The target is a YgiT-type zinc finger domain protein from candidate division NC10.

Target sequence: MKCDICGKNSAKVRRLTQPVGRDSSSFLVRNVPVVSCLSCGESYLTAETLKELERMRLHWRELTKQEKVPVATFVGAA

Starting binder sequence: SLSRMAERIIELAREAIRNVDAGEDKSDVVADIQKEVLKLKRIDEKLSGETKYELKRRVTKLKDVFALSEEEVRKVLIELKDIVKRQL

Folding the sequences together gives this model.
Amino acid sequence: MKCDICGKNSAKVRRLTQPVGRDSSSFLVRNVPVVSCLSCGESYLTAETLKELERMRLHWRELTKQEKVPVATFVGAA
Amino acid sequence: SLSRMAERIIELAREAIRNVDAGEDKSDVVADIQKEVLKLKRIDEKLSGETKYELKRRVTKLKDVFALSEEEVRKVLIELKDIVKRQL
Repeated sequence: MKCDICGKNSAKVRRLTQPVGRDSSSFLVRNVPVVSCLSCGESYLTAETLKELERMRLHWRELTKQEKVPVATFVGAA
Repeated sequence: SLSRMAERIIELAREAIRNVDAGEDKSDVVADIQKEVLKLKRIDEKLSGETKYELKRRVTKLKDVFALSEEEVRKVLIELKDIVKRQL
């Protein structure tokens, strides 16, 4: 597909997991379409994807289910 | 041109800040900011490596816009606007 950054026909959609929300309202969204260009190396979210993520953030209680995920904490000085 | 691209990004940032302050949807404007800043970053001979790093950092924060507070979003937008304005 066409890359909106460099204009070359070398972009593809990658399906990635993205964090949404903050603190106690934080959750993960799977299968988020991210446009990634093989030519220029940039990636971006479309307006449609950003609108859907905002909708999911506003309605997360109805849209999410609880799952167990392993969590690690970075240890060390910045 | 650098000046035209910079002016466009500044206008988008102002619009996004207004949307944040009004509690309005900012998704379209944030999508446009991502693209325009990434296009500006590609102008190698006009921008320093430090400027490109600072721009990339703020665009990366905006990819997580829905994980930021309104104050954090507003701050990132102002910083992005100021970085771009200095290139004029």

Every structure and every effect on binding described here comes from computation, not from an experiment.

## Variant 1: Lys26Ile and Phe66Tyr

Lys26Ile with Phe66Tyr gives a much better predicted binder than the starting design. Binder position 26 lies in a loop and makes no steady target contact as either residue. At loop position 66, tyrosine packs against the target's Leu50, Leu53 and Glu54 as phenylalanine did, and its backbone now hydrogen bonds to that of target Gly21.

Elsewhere, binder Ser27 gains a hydrogen bond to the backbone of target Leu50, and binder Asp64 settles against target Pro19. This variant alone cannot tell us which substitution is responsible. Both are carried forward.

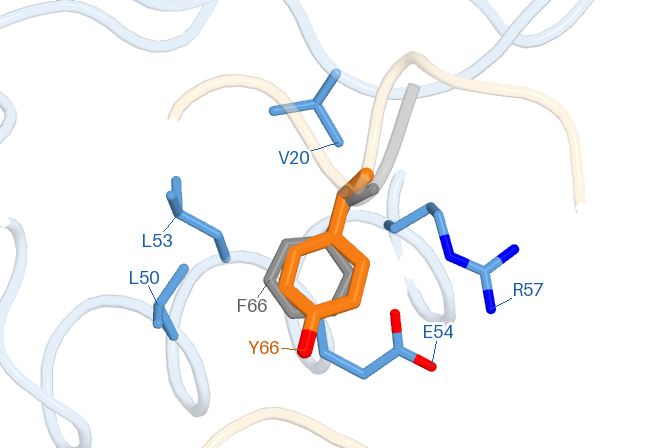
Phe66Tyr, with the old side chain in gray, the new one in orange, and target Val20, Leu50, Leu53, Glu54 and Arg57 in blue. Dashes in these pictures mark polar contacts in a single prediction; a bond that most other predictions lack is treated as absent in the text.

## Variant 2: Asp28Gly and Lys39Tyr

In silico, the Asp28Gly, Lys39Tyr variant's affinity falls far below that of the best design so far, and no reliable binding pose emerges. Both positions are in the binder's second helix, where Asp28 forms a salt bridge with target Lys51 and Lys39 rests on target Ile5. Glycine removes the charge pair and tends to destabilize helices, while tyrosine replaces a flexible chain with a bulky ring. Either could be at fault, and neither is kept.

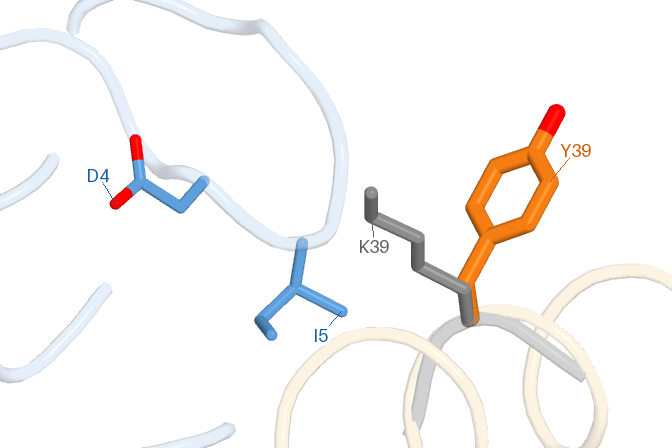
Lys39Tyr beside target Asp4 and Ile5.

## Variant 3: Glu45Lys

With Glu45Lys in place, the target is predicted to be engaged less well than by the best design so far. This binder loop position has no steady contact with the target before or after, so the contacts don't explain the decline. The charge reversal might act at a distance or disturb the binder itself. Glu45 stays.

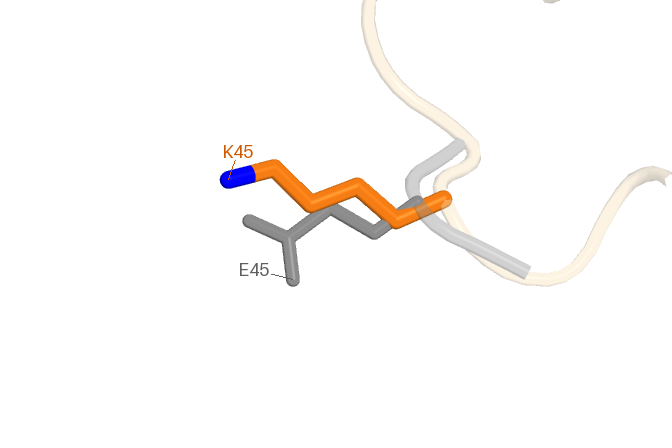
Glu45Lys, with no target residue near enough to be drawn.

## Variant 4: Val30Met

The modeled complex suggests that Val30Met greatly loosens binding compared with the best design so far. Val30, in the binder's second helix, packs against target Leu50, whereas the longer methionine only grazes it. Binder Tyr66 picks up a hydrogen bond to the backbone of target Leu50 and contact with target Arg57, but binder Asp64 leaves target Pro19. The compact valine probably seats the binder better, and it is retained.

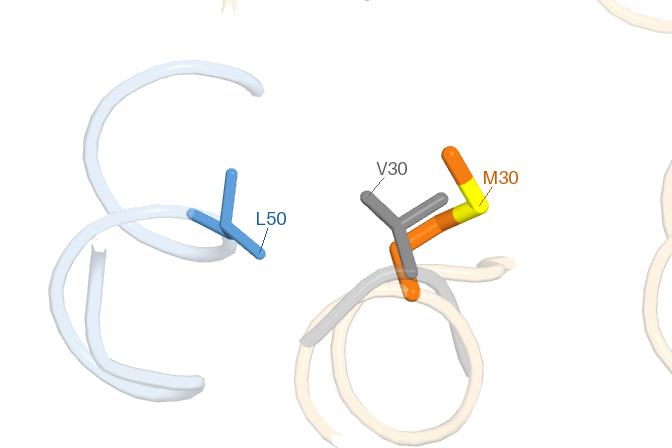
Val30Met next to target Leu50.

## Variant 5: Lys35Glu and Ala67Trp

Lys35Glu with Ala67Trp makes a far worse predicted binder, with no dependable pose. Lys35, in the binder's second helix, lies against target Asp4, Ile5 and Tyr44 and forms a salt bridge with Asp4. Binder Ala67 sits in a loop against target Pro19 and Val20. Charge repulsion at the first site and crowding at the second are both plausible, and both substitutions are dropped.

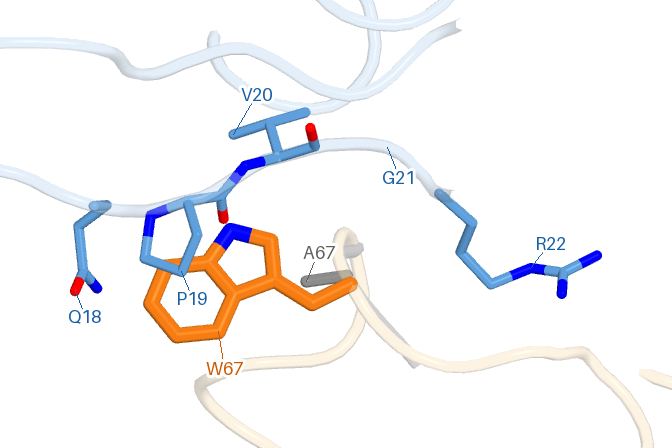
Ala67Trp laid onto the earlier design's pose, with target Gln18, Pro19, Val20, Gly21 and Arg22.

## Variant 6: Lys35Glu

In silico, affinity drops steeply with Lys35Glu alone, and again the binder finds no convincing pose. Glutamate would put a negative charge beside target Asp4, likely turning attraction into repulsion, and it offers less hydrocarbon to lay against target Ile5 and Tyr44. This substitution is enough to account for the previous result, so the effect of Ala67Trp remains unknown. Lys35 stays.

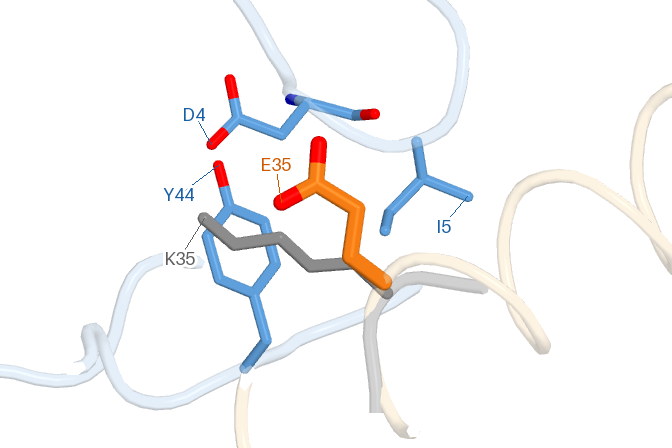
Lys35Glu laid onto the earlier design's pose, with target Asp4, Ile5 and Tyr44.

## Variant 7: Ser69Trp

With Ser69Trp in place, the target is predicted to be engaged far less well than by the best design so far. Binder Ser69 is a loop residue lying against target Arg22. Tryptophan can stack favorably on arginine, but here the model cannot place the binder with confidence. The large ring may not fit where serine does, and it is not kept.

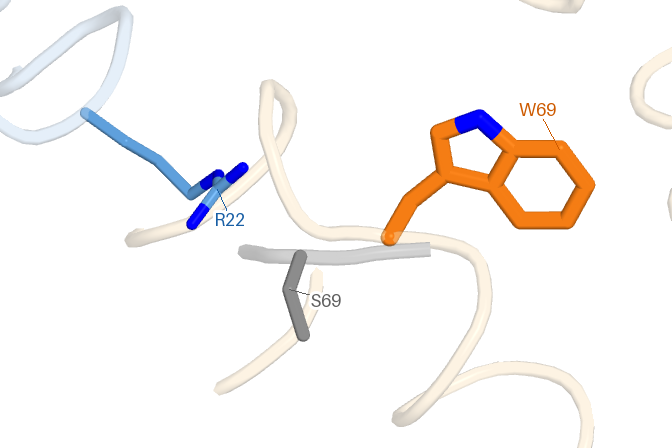
Ser69Trp laid onto the earlier design's pose, with target Arg22.

## Variant 8: Gln34Tyr and Ala67Val

Modeling suggests that Gln34Tyr with Ala67Val loosens binding severely, leaving no trustworthy pose. Gln34, in the binder's second helix, packs against target Tyr44 and hydrogen bonds to the backbone of target Leu45. A rigid tyrosine is unlikely to reproduce that geometry, and a branched valine could crowd target Pro19 and Val20 where alanine fits. The two effects can't be separated, and neither substitution goes forward.

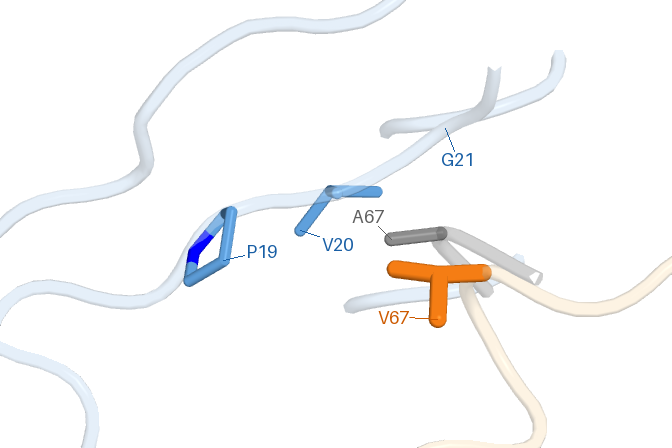
Ala67Val beside target Pro19, Val20 and Gly21.

## Variant 9: Tyr66Phe

Tyr66Phe brings essentially no change in predicted binding. The binder's restored phenylalanine keeps the packing against target Leu50, Leu53 and Glu54, as well as the backbone hydrogen bond with target Gly21, so the hydroxyl appears dispensable.

This variant differs from the starting design only by Lys26Ile, which points to that substitution as the main source of the first gain. Since Ile26 has no steady target contact, it may work indirectly, perhaps by shaping the loop leading into the second helix. The best design so far keeps Tyr66.

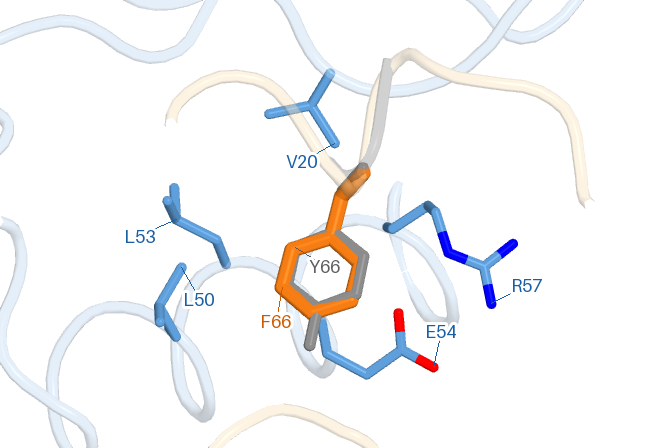
Tyr66Phe among target Val20, Leu50, Leu53, Glu54 and Arg57.

## Variant 10: Ser27Val and Lys41Ile

In silico, the Ser27Val, Lys41Ile variant's affinity declines sharply, and its pose is uncertain. Toward one end of the binder's second helix, Ser27 packs against target Leu50 and Lys51 and hydrogen bonds to their backbones. Toward the other, Lys41 forms a salt bridge with target Glu42. Both replacements strip out a polar group that has a partner, though we can't say which matters more. Both are discarded.

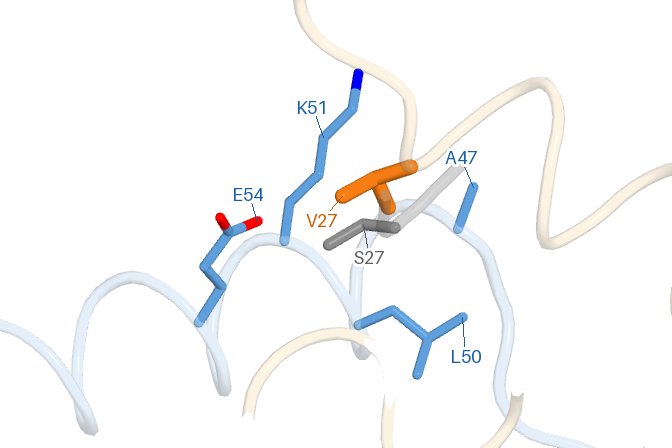
Ser27Val near target Ala47, Leu50, Lys51 and Glu54.

## Variant 11: Tyr66Asp

With Tyr66Asp in place, predicted engagement of the target is far poorer, and no credible pose is found. Aspartate is too short and polar to cover target Leu50 and Leu53 as the ring does, and it would bring a negative charge near target Glu54. Given that phenylalanine serves about as well as tyrosine, the hydrophobic ring is probably what counts here. Tyr66 stays.

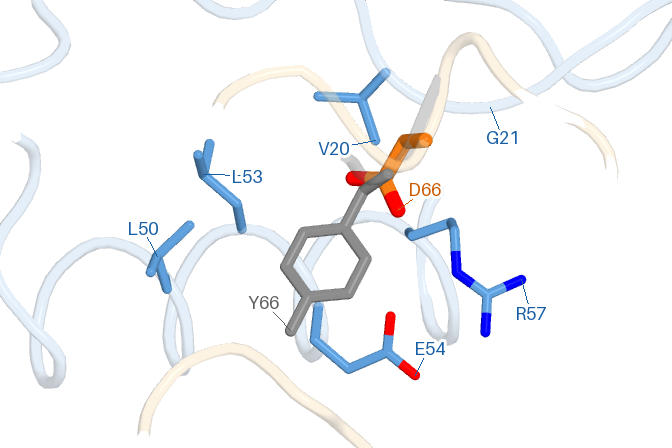
Tyr66Asp laid onto the earlier design's pose, with target Val20, Gly21, Leu50, Leu53, Glu54 and Arg57.

## Variant 12: Leu68Tyr

The modeled complex suggests that Leu68Tyr weakens binding greatly. Leu68, in the binder's loop, only brushes target Arg22, and tyrosine makes similarly faint contact with target Gly21 and Arg22. The losses show up elsewhere: binder Ser27 gives up its hydrogen bond to target Leu50, binder Asp64 leaves target Pro19, and binder Tyr66 leaves target Leu53. The larger ring may shift the loop and, with it, how the binder sits. Leu68 is retained.

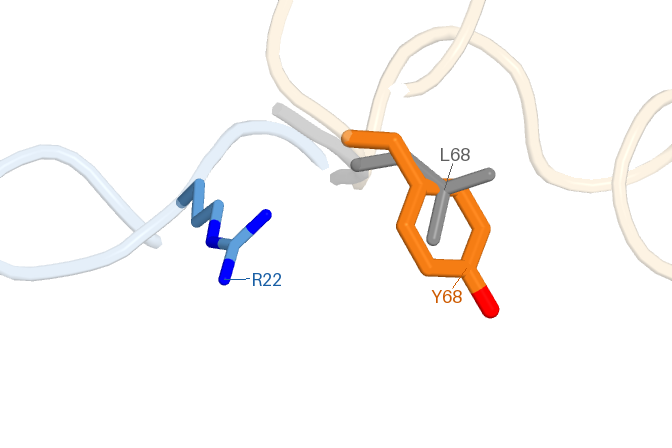
Leu68Tyr next to target Arg22.

## Variant 13: Gln34Asn

Gln34Asn yields a much worse predicted binder. Asparagine has the same amide on a chain one carbon shorter, and it holds no steady target contact, losing both the packing on target Tyr44 and the hydrogen bond to target Leu45. Binder Ser27 also loses both its hydrogen bonds to the target backbone, and binder Val30 comes off target Leu50.

Binder Tyr66 gains contact with target Val20 and a hydrogen bond to target Arg57, which evidently doesn't compensate. Reach seems to matter at position 34, and asparagine is not kept.

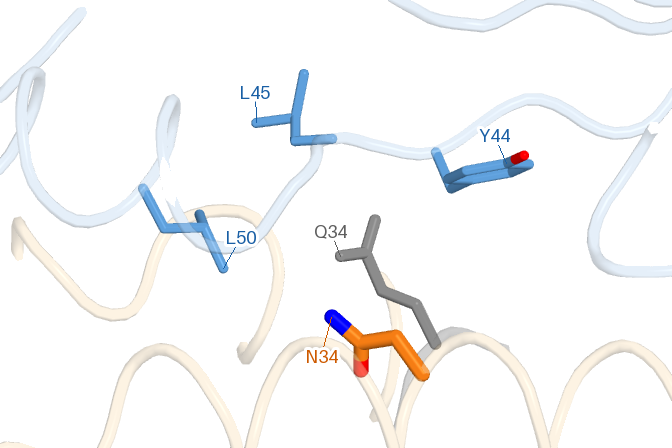
Gln34Asn near target Tyr44, Leu45 and Leu50.

## Variant 14: Ala31Gln and Leu38Met

In silico, affinity falls a long way with Ala31Gln and Leu38Met together, and the binder has no well-defined pose. Both positions are on the binder's second helix, with Ala31 against target Ala47 and Leu38 against target Ile5 and Glu42. An alanine-to-alanine contact likely leaves little room for glutamine, though methionine may also fit less well than leucine. Neither is tested alone or carried forward.

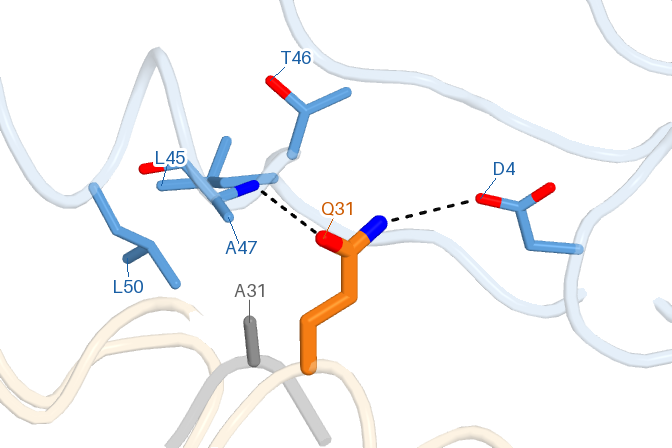
Ala31Gln among target Asp4, Leu45, Thr46, Ala47 and Leu50.

## Variant 15: Gln34Met

With Gln34Met in place, the target is predicted to be engaged better than by the best design so far. Methionine gives up glutamine's hydrogen bond to the backbone of target Leu45 and its contact with target Tyr44, and packs against Leu45 instead. Lys63, in the binder's third helix, now packs against that leucine too.

So the hydrogen bond is replaceable. A long, flexible side chain appears to suit this position, which fits the loss with the shorter asparagine, and a nonpolar one is a good match for leucine. Met34 is carried forward.

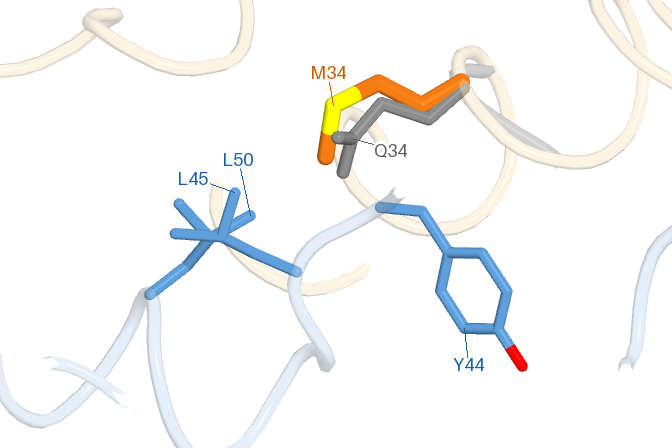
Gln34Met near target Tyr44, Leu45 and Leu50.

## Variant 16: Lys35Arg

The modeled complex suggests that Lys35Arg leaves binding about the same as in the best design so far. The binder's arginine still packs against target Asp4 and Ile5, but lacks lysine's salt bridge to Asp4 and its contact with target Tyr44. Taken with the glutamate result, this implies that a long, positive side chain matters more than the exact salt bridge. Lys35 stays.

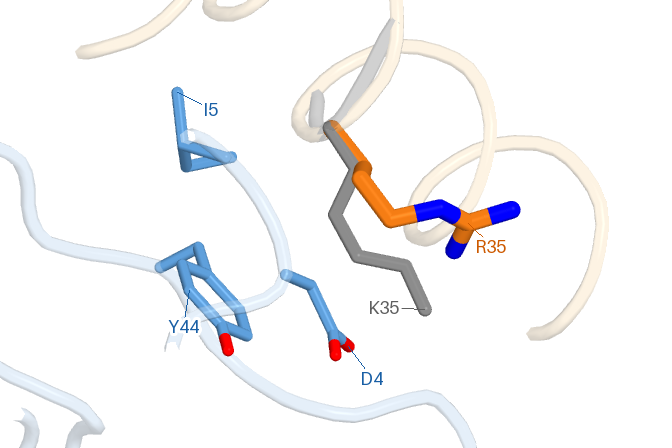
Lys35Arg beside target Asp4, Ile5 and Tyr44.

## The final design

The best design overall is variant 15, carrying Lys26Ile, Gln34Met and Phe66Tyr. It is predicted to bind far better than the starting design, with a confidently modeled interface.

Final binder sequence: SLSRMAERIIELAREAIRNVDAGEDISDVVADIMKEVLKLKRIDEKLSGETKYELKRRVTKLKDVYALSEEEVRKVLIELKDIVKRQL

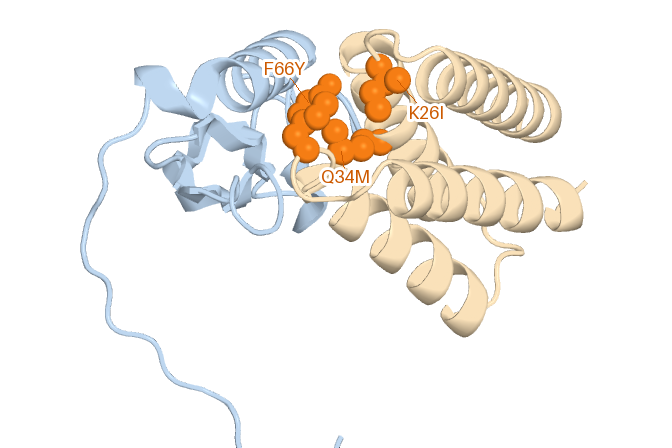
The whole final complex, with the target in pale blue, the binder in pale orange and the side chains that differ from the start as orange spheres.

## What this target wants

The predictions favor a binder whose second helix and the loop after its third helix share a hydrophobic patch around target Leu45, Leu50 and Leu53. That means a compact valine at binder position 30, a long, flexible nonpolar side chain such as methionine at 34, and an aromatic ring at 66. Near target Asp4, they favor lysine or arginine at binder position 35. They also favor isoleucine over lysine at 26, despite its lack of steady contact.

The modeled interface further pairs binder Asp28 with target Lys51, binder Lys41 and Lys56 with target Glu42, and binder Lys63 with target Ser43. Binder Ser27, Ala31, Leu38, Lys39 and Ala67 add close packing. None of these is tested alone, so the case for keeping them is less direct.

The predictions disfavor an acidic residue at binder position 35 or 66, a shorter side chain at 34, and extra bulk at 30, 68 or 69. Even away from the interface, they advise against reversing the charge of binder Glu45.